# Mutations in a nanobody designed against a Streptomyces DUF5988 family protein

Target, a DUF5988 family protein from Streptomyces: MGAEIEVWVLLCGGPADFPEEKRHMKIAFRDLGDRVAVRFRSGYEHFEHAPDEETGEIAGVPVHRYRWLYQTEIAE

Starting nanobody, numbered sequentially along the chain: DVQLVESGGGLVQPGGSLRLSCAYSGSFSSLYAMDWYRQAPGKERELVAGIELYQFAGADSTNYADSVKGRFTISRDSAKNTVYLQMNSLKPEDTAVYYCNAYVRLRREDYNYWGQGTQVTVSS

Predicted structure:
Amino acid sequence: MGAEIEVWVLLCGGPADFPEEKRHMKIAFRDLGDRVAVRFRSGYEHFEHAPDEETGEIAGVPVHRYRWLYQTEIAE
Amino acid sequence: DVQLVESGGGLVQPGGSLRLSCAYSGSFSSLYAMDWYRQAPGKERELVAGIELYQFAGADSTNYADSVKGRFTISRDSAKNTVYLQMNSLKPEDTAVYYCNAYVRLRREDYNYWGQGTQVTVSS
Repeated sequence: MGAEIEVWVLLCGGPADFPEEKRHMKIAFRDLGDRVAVRFRSGYEHFEHAPDEETGEIAGVPVHRYRWLYQTEIAE
Repeated sequence: DVQLVESGGGLVQPGGSLRLSCAYSGSFSSLYAMDWYRQAPGKERELVAGIELYQFAGADSTNYADSVKGRFTISRDSAKNTVYLQMNSLKPEDTAVYYCNAYVRLRREDYNYWGQGTQVTVSS
């Protein structure tokens, strides 16, 4: 309860070697509409919420899916 | 706007230590990563250490260049809006200007902000 309800997110797609240990992360529920950027190699992989994809579960906990959009390199 | 202020640089002997600070302030929806970069004269700027401000279920939020692993530690004090770089066992090749770099989201756009840099010199 409290104002900062958190939800689990599953990051789908992107580079084939994207680390599985980074595919599950927590965000605030109010931020579900925002993109997510996760560091990989020399840049960031960007994901967007995919509400049209079914919500899954991990150990009985709902998981919201994000799909890969694009990569950016580290600035400079 | 996000503002970044680095401090803690200086002259130190090989084997010595320094702690760099990067204080951040300003308006933003989300700050999701802070990195330390360095650039030596005549060299390209390189990533030294970074910290992601998300919680991953199976991964550390910190990362390091191979050349500094075991010697440098990045950490965060969110109460002071500050990220630190603790540099131990310093070598002459660590001599560079060190920059902090923040990744922020304002509304639905991503922005990247740099500090002005702080000089670290490792010399006998």

Every structure here, and every gain, loss or lack of change in binding, is calculated rather than measured.

## p.Gln55Tyr/p.Tyr103Leu

In the starting design, the first parent sequence, CDR2 Gln55 contacts target Lys26 and hydrogen-bonds to it through both backbone and side chain. CDR3 Tyr103 rests on target Tyr44. With tyrosine at 55 and leucine at 103, predicted binding is much weaker. No reliable complex emerges, so the lost polar group and the lost ring are both possible causes.

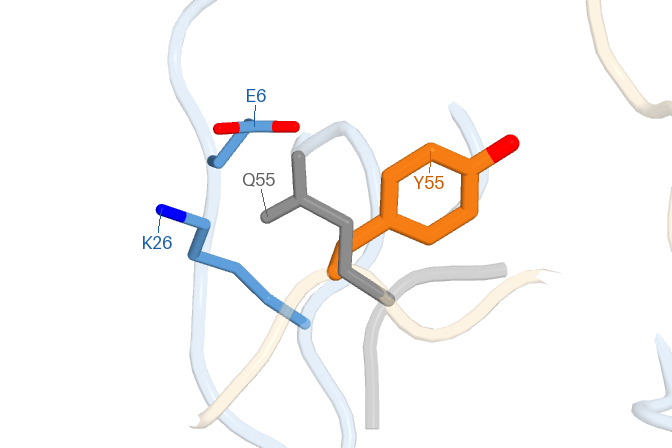
Position 55 in p.Gln55Tyr beside target Glu6 and Lys26, with the old side chain gray, the new one orange and target residues blue. Only one of the repeated predictions is pictured each time, with dashes for its possible hydrogen bonds; the text goes by what most predictions agree on, which may be fewer bonds.

## p.Tyr54Ala/p.Asp110Trp

CDR2 Tyr54 lies against target Met25 and Val36, while CDR3 Asp110 only grazes target His46. Changing them to alanine and tryptophan is predicted to be severely damaging. The binder's position becomes uncertain. Alanine may leave the hydrophobic patch uncovered, although the bulky tryptophan could also interfere.

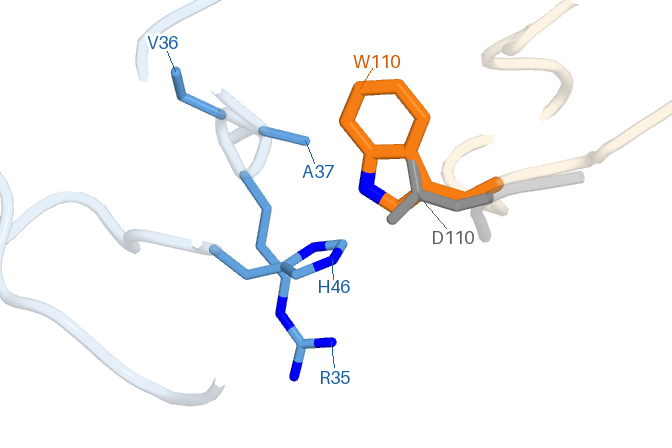
The p.Asp110Trp mutation, overlaid on the earlier pose, with target Arg35, Val36, Ala37 and His46.

## p.Tyr54Gln/p.Asp110Glu

Here glutamine replaces the ring that covers target Met25 and Val36, and the acid near target His46 is lengthened. The pair is predicted to weaken binding greatly, again without a dependable pose. Since the mutation at 110 is conservative, suspicion falls on position 54, where a polar amide probably substitutes poorly for an aromatic face.

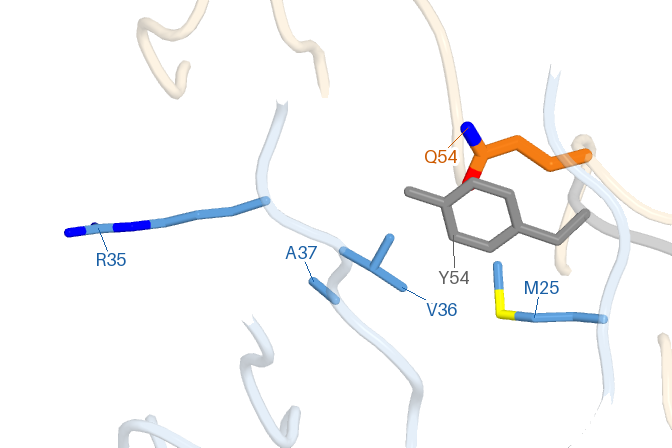
The p.Tyr54Gln mutation, overlaid on the earlier pose, with target Met25, Arg35, Val36 and Ala37.

## p.Ser30Arg/p.Arg108Gly

CDR1 Ser30, which has no consistent target contact, becomes arginine, and CDR3 Arg108, which brushes target Asp34, becomes glycine. Predicted binding is stronger, and this variant becomes the parent sequence.

Arg30 forms a salt bridge with target Asp31 and a hydrogen bond to the backbone of target Arg35, whereas Gly108 makes no lasting contact. Elsewhere, binder Arg105 gains a salt bridge with target Asp34, Tyr32 reaches target Val36, and Ala59 gains a backbone hydrogen bond with target Glu21. A long hydrogen-bond donor plausibly suits this acidic stretch, but neither mutation is tested alone.

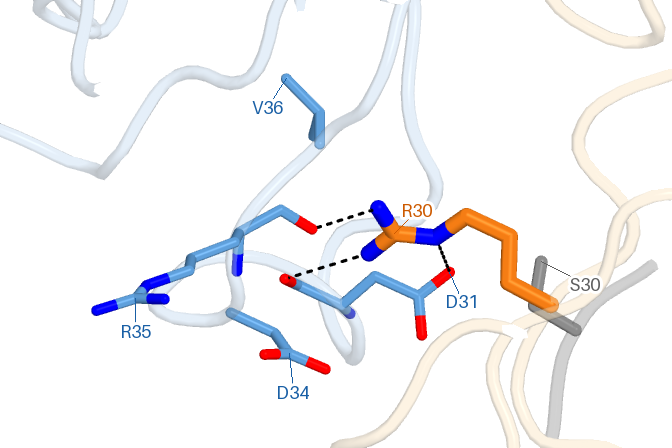
The p.Ser30Arg mutation with target Asp31, Asp34, Arg35 and Val36.

## p.Asp35Glu/p.Ala57Met

CDR1 Asp35 forms a salt bridge with target Arg39. CDR2 Ala57 touches target Trp8 and His24 and pairs with the His24 backbone. With glutamate and methionine in their places, predicted binding is far weaker and no convincing arrangement is found. The longer acid may misplace its charge, though methionine cannot be excluded as the cause.

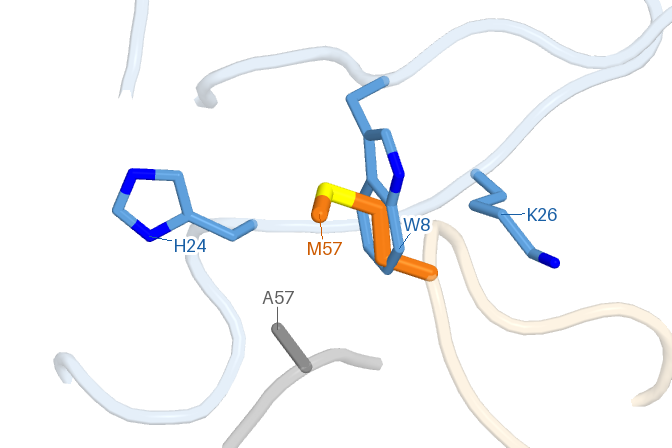
The p.Ala57Met mutation, overlaid on the earlier pose, with target Trp8, His24 and Lys26.

## p.Ala57Ile/p.Tyr103Leu

Isoleucine replaces the alanine beside target Trp8 and His24, and leucine replaces the tyrosine on target Tyr44. This combination is predicted to weaken binding.

Ile57 keeps the old contacts and adds target Met25 and Lys26, while Leu103 still meets target Tyr44. New hydrogen bonds appear elsewhere, but binder Gly58 loses its backbone bond to target Glu21, and Tyr32 and Tyr54 lose target Val36 and Ile27, respectively. Isoleucine's branch near the backbone may distort CDR2, or leucine may fit less well than a ring.

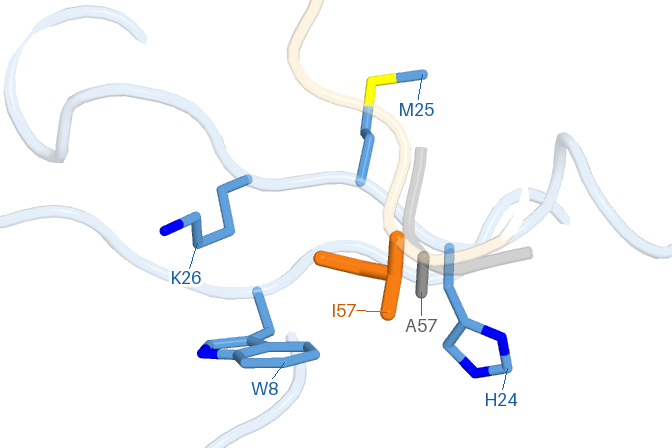
The p.Ala57Ile mutation with target Trp8, His24, Met25 and Lys26.

## p.Tyr32Val/p.Arg105Phe

CDR1 Tyr32 contacts target Val36 and Ala37. CDR3 Arg105 forms a salt bridge with target Asp34 but also lies against the like-charged target Arg35. Valine and phenylalanine at these positions are predicted to be tolerated, with essentially unchanged binding, and the parent sequence stays.

Val32 touches target Tyr44 instead, and Phe105 spreads over target Arg35, Ala37 and His46. New packing and relief of repulsion may offset the lost salt bridge.

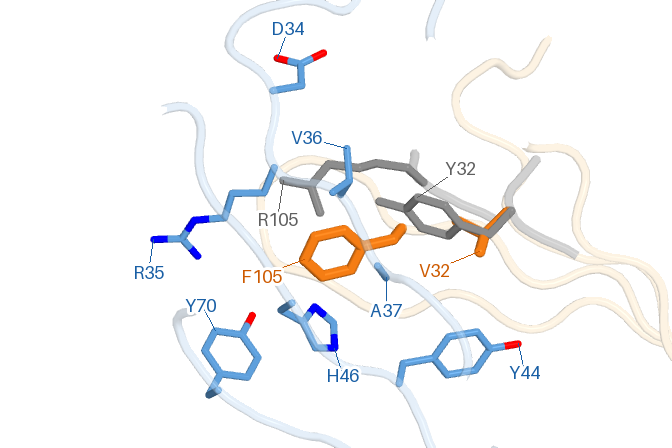
The p.Tyr32Val/p.Arg105Phe pair with target Asp34, Arg35, Val36, Ala37, Tyr44 and His46.

## p.Phe56Thr/p.Tyr103Lys

CDR2 Phe56, nestled against target Lys22, Met25 and Val38, becomes threonine, and Tyr103, on target Tyr44, becomes lysine. The predicted effect is severely damaging, and the binder cannot be placed with confidence. Threonine is probably too small to fill the phenylalanine site, and lysine introduces charge at an aromatic contact.

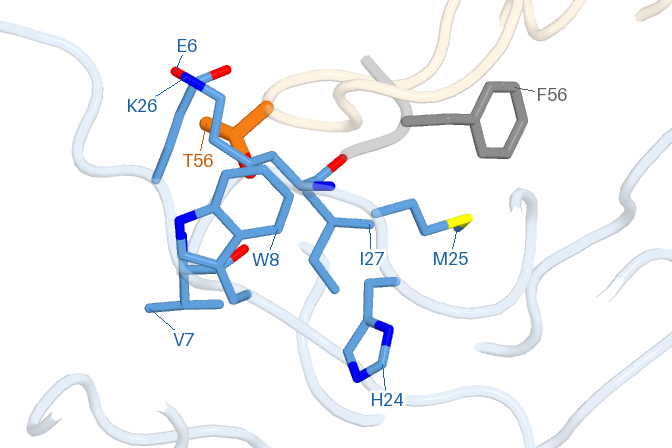
The p.Phe56Thr mutation, overlaid on the earlier pose, with target residues including Trp8, His24, Met25 and Lys26.

## p.Arg30Thr/p.Tyr32Gly

Threonine replaces the arginine that bonds to target Asp31 and the Arg35 backbone, and glycine replaces the tyrosine on target Val36 and Ala37. Predicted binding is much weaker, with no trustworthy complex. Shortening both side chains probably removes much of CDR1's hold, and glycine may also loosen the loop.

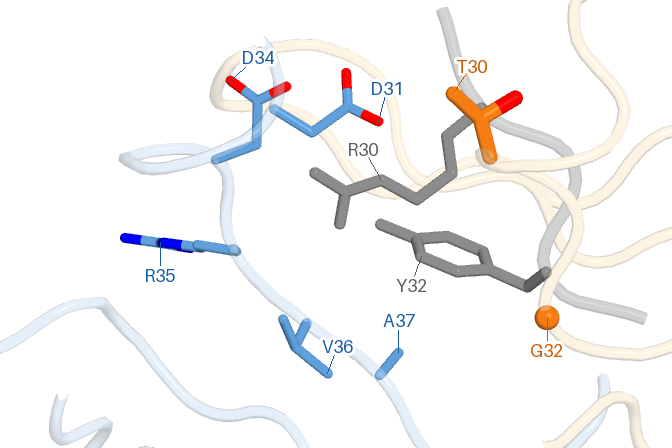
The p.Arg30Thr/p.Tyr32Gly pair with target Asp31, Asp34, Arg35, Val36 and Ala37.

## p.Arg30Lys/p.Tyr103Trp

Lysine preserves the charge of Arg30, which engages target Asp31 and the Arg35 backbone, while tryptophan enlarges the ring on target Tyr44. Together they are predicted to weaken binding.

Lys30 keeps the salt bridge but not the backbone hydrogen bond, and Trp103 leaves target Tyr44 for target His46 and Thr72. Despite new hydrogen bonds elsewhere, binder Tyr32 loses target Val36 and Ala59 loses its backbone bond to target Glu21. Charge alone may be insufficient at 30, or the larger ring may shift the interface.

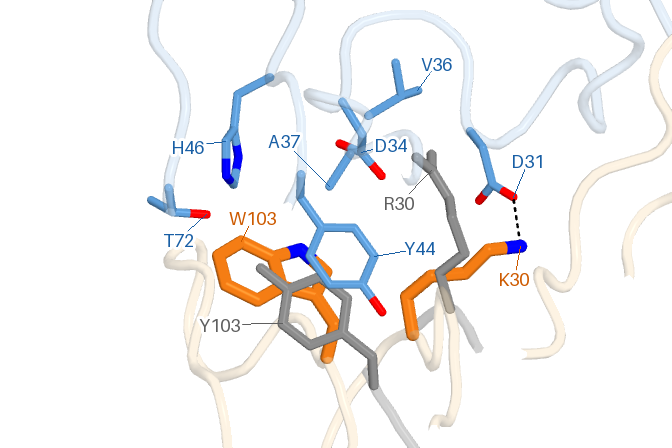
The p.Arg30Lys/p.Tyr103Trp pair with target residues including Asp31, Tyr44, His46 and Thr72.

## p.Ala33Glu/p.Ala59Tyr

CDR1 Ala33 touches target Tyr44, and CDR2 Ala59 lies against target Glu21, backbone bonded to backbone. Introducing glutamate and tyrosine is predicted to weaken binding sharply. The model gives no credible pose, but either site may lack room for a larger side chain.

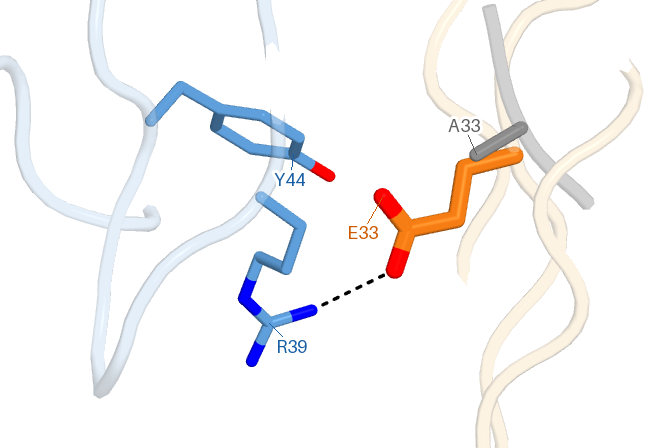
The p.Ala33Glu mutation with target Arg39 and Tyr44.

## p.Leu53Ala/p.Ala57Leu

CDR2 Leu53, which makes no stable target contact, becomes alanine, while Ala57, beside target Trp8 and His24, becomes leucine. The pair is predicted to be advantageous, and both mutations enter the parent sequence.

Ala53 likewise stays clear of the target, and Leu57 keeps the same partners and the backbone bond to target His24. In the framework, Leu47 contacts target Ile74, Asn63 hydrogen-bonds to target Arg39, and Trp114 meets target Ala75. Binder Arg30 loses its salt bridge, though it hydrogen-bonds to the backbone of target Asp31 and Arg35. Leucine, branching farther out than isoleucine, may cover the target's rings without strain, but Ala53 could equally help by reshaping the loop.

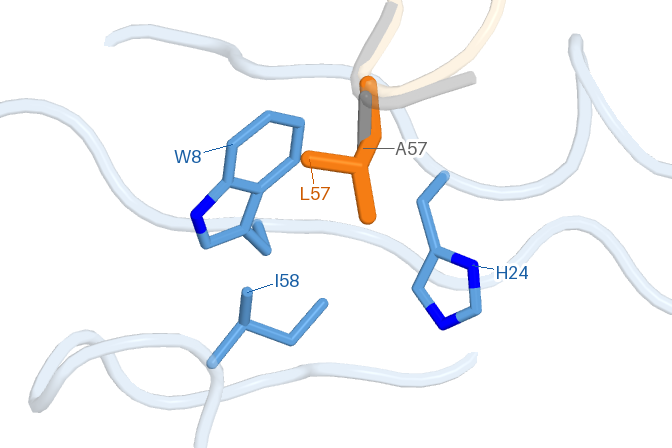
The p.Ala57Leu mutation with target Trp8, His24 and Ile58.

## p.Ala33Trp/p.Tyr54Thr

Tryptophan replaces the alanine on target Tyr44, and threonine replaces Tyr54, which now covers target Met25, Ile27 and Val36. Predicted binding is far weaker.

Trp33 contacts target Ala37, Val38, Arg39 and Tyr44, but Thr54 retains only target Met25. Binder Leu47 and Asn63 lose their new contacts, and Arg30 loses its bond to the target Asp31 backbone. Tryptophan may wedge the surfaces apart while threonine underfills the hydrophobic patch.

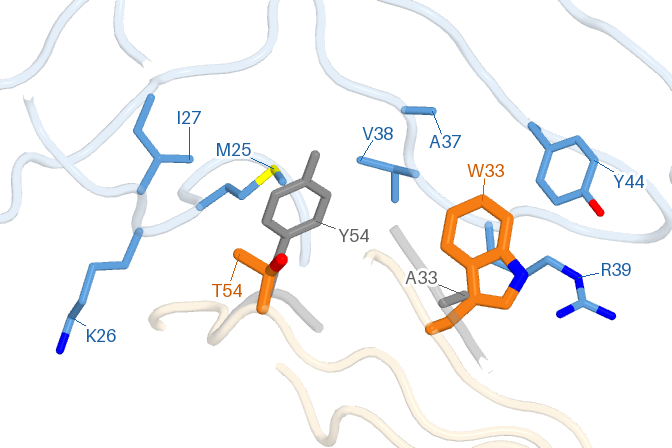
The p.Ala33Trp/p.Tyr54Thr pair with target residues including Met25, Ile27, Ala37, Val38, Arg39 and Tyr44.

## p.Gly58Asn/p.Arg105Tyr

CDR2 Gly58 shares a backbone hydrogen bond with target Glu21, and Arg105 sits between attraction to target Asp34 and repulsion from target Arg35. With asparagine and tyrosine, predicted binding is about the same, so the parent sequence is retained.

Asn58 touches target Glu21 without that bond, and Tyr105 rests on target Arg35. Binder Ala59 also loses its backbone bond and Tyr37 leaves target Ile74, but Asp35 and Tyr54 gain hydrogen bonds to target Tyr44 and the Ala37 backbone, respectively. Gains and losses apparently balance, with a ring again accepted at 105.

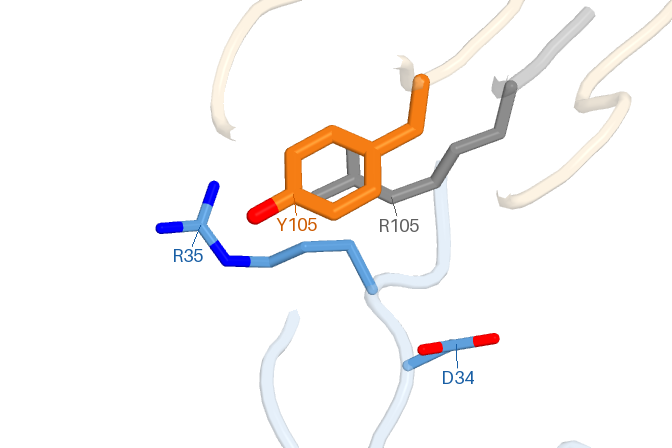
The p.Arg105Tyr mutation with target Asp34 and Arg35.

## p.Glu52Asp/p.Gln55Thr

CDR2 Glu52 forms a salt bridge with target Lys22, lies against target Arg39 and hydrogen-bonds to its backbone. Gln55 pairs with the backbone of target Lys26. Shortening them to aspartate and threonine is predicted to be damaging.

Asp52 forms salt bridges with target Lys22 and Arg39 but loses the backbone bond, while Thr55 keeps its pairing and touches the lysine. Framework contacts with target Ile74 and Arg39 disappear. The shorter acid may draw the binder into a poorer orientation, although threonine could contribute.

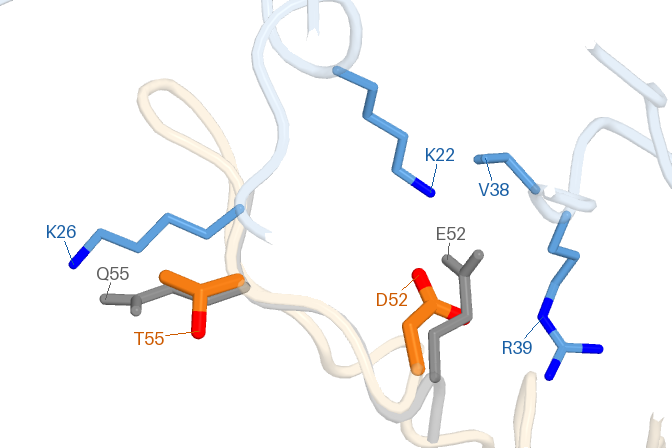
The p.Glu52Asp/p.Gln55Thr pair with target Lys22, Lys26, Val38 and Arg39.

## p.Arg30Leu/p.Glu52Lys

Leucine replaces the arginine bonded to the backbone of target Asp31 and Arg35, and lysine replaces the glutamate between target Lys22 and Arg39. This variant is predicted to weaken binding drastically and yields no well-defined complex. The reversed charge probably repels those basic residues, and leucine's side chain cannot donate hydrogen bonds.

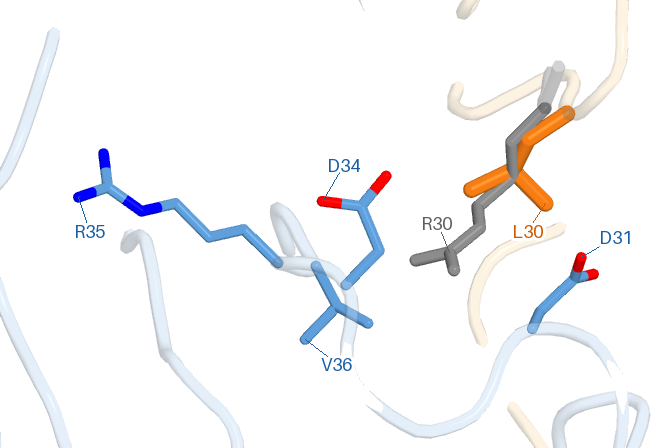
The p.Arg30Leu mutation, overlaid on the earlier pose, with target Asp31, Asp34, Arg35 and Val36.

## p.Asp35Glu/p.Tyr54Asp

The acid paired with target Arg39 is lengthened, and aspartate replaces the ring on target Met25, Ile27 and Val36. Predicted binding is again much weaker, and the pose is unresolved. Burying a charge against hydrophobic residues is probably costly, though the glutamate may share responsibility.

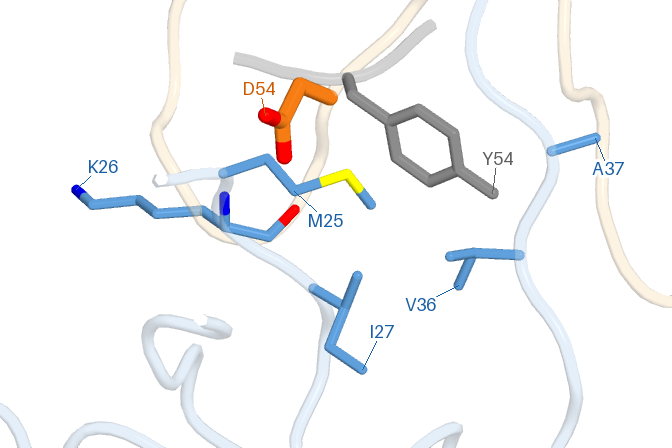
The p.Tyr54Asp mutation, overlaid on the earlier pose, with target Met25, Lys26, Ile27, Val36 and Ala37.

## The resulting design

The best design carries p.Ser30Arg/p.Leu53Ala/p.Ala57Leu/p.Arg108Gly. Its predicted binding is far stronger than that of the starting nanobody, and its interface is modelled with moderate confidence.

Its sequence: DVQLVESGGGLVQPGGSLRLSCAYSGSFSRLYAMDWYRQAPGKERELVAGIEAYQFLGADSTNYADSVKGRFTISRDSAKNTVYLQMNSLKPEDTAVYYCNAYVRLRGEDYNYWGQGTQVTVSS

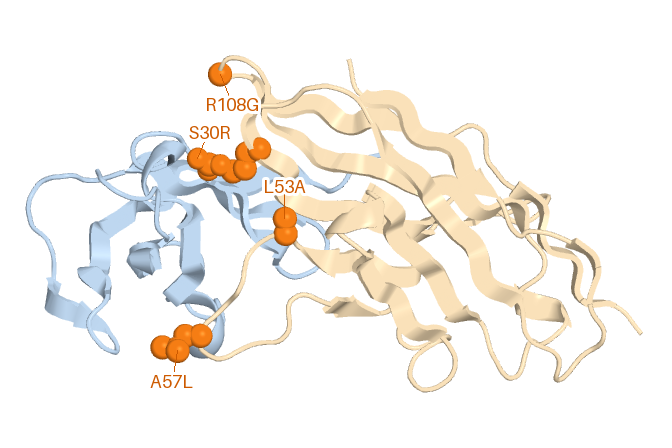
The final complex, with the target pale blue, the binder pale orange and side chains that differ from the start as orange spheres.

## What the predictions favor

Because every variant pairs mutations, preferences at single positions remain inferences. CDR2 appears central. The predictions favor aromatic rings at 54 and 56 over target Met25, Ile27, Val36 and Val38, and glutamate at 52 between target Lys22 and Arg39. Leucine at 57, alongside alanine at 53, suits target Trp8 and His24, while the binder backbone at 55 and 57–59 pairs with target Lys26, His24 and Glu21.

In CDR1, they favor arginine at 30 for hydrogen bonds near target Asp31, alanine at 33 against target Tyr44, and aspartate at 35 opposite target Arg39. CDR3 Tyr103 is best kept on target Tyr44, and framework Tyr37, Arg45, Leu47 and Trp114 support the target's Ile74–Glu76 tail. Position 105 accepts arginine or a ring, and 32 accepts valine when 105 is phenylalanine.

The changes to avoid are small or polar replacements at 54 and 56, bulk at 33 and 59, altered acid length at 35 or 52, and positive charge at 52. Extra local contacts offer no predicted benefit when the rest of the interface is displaced to make them.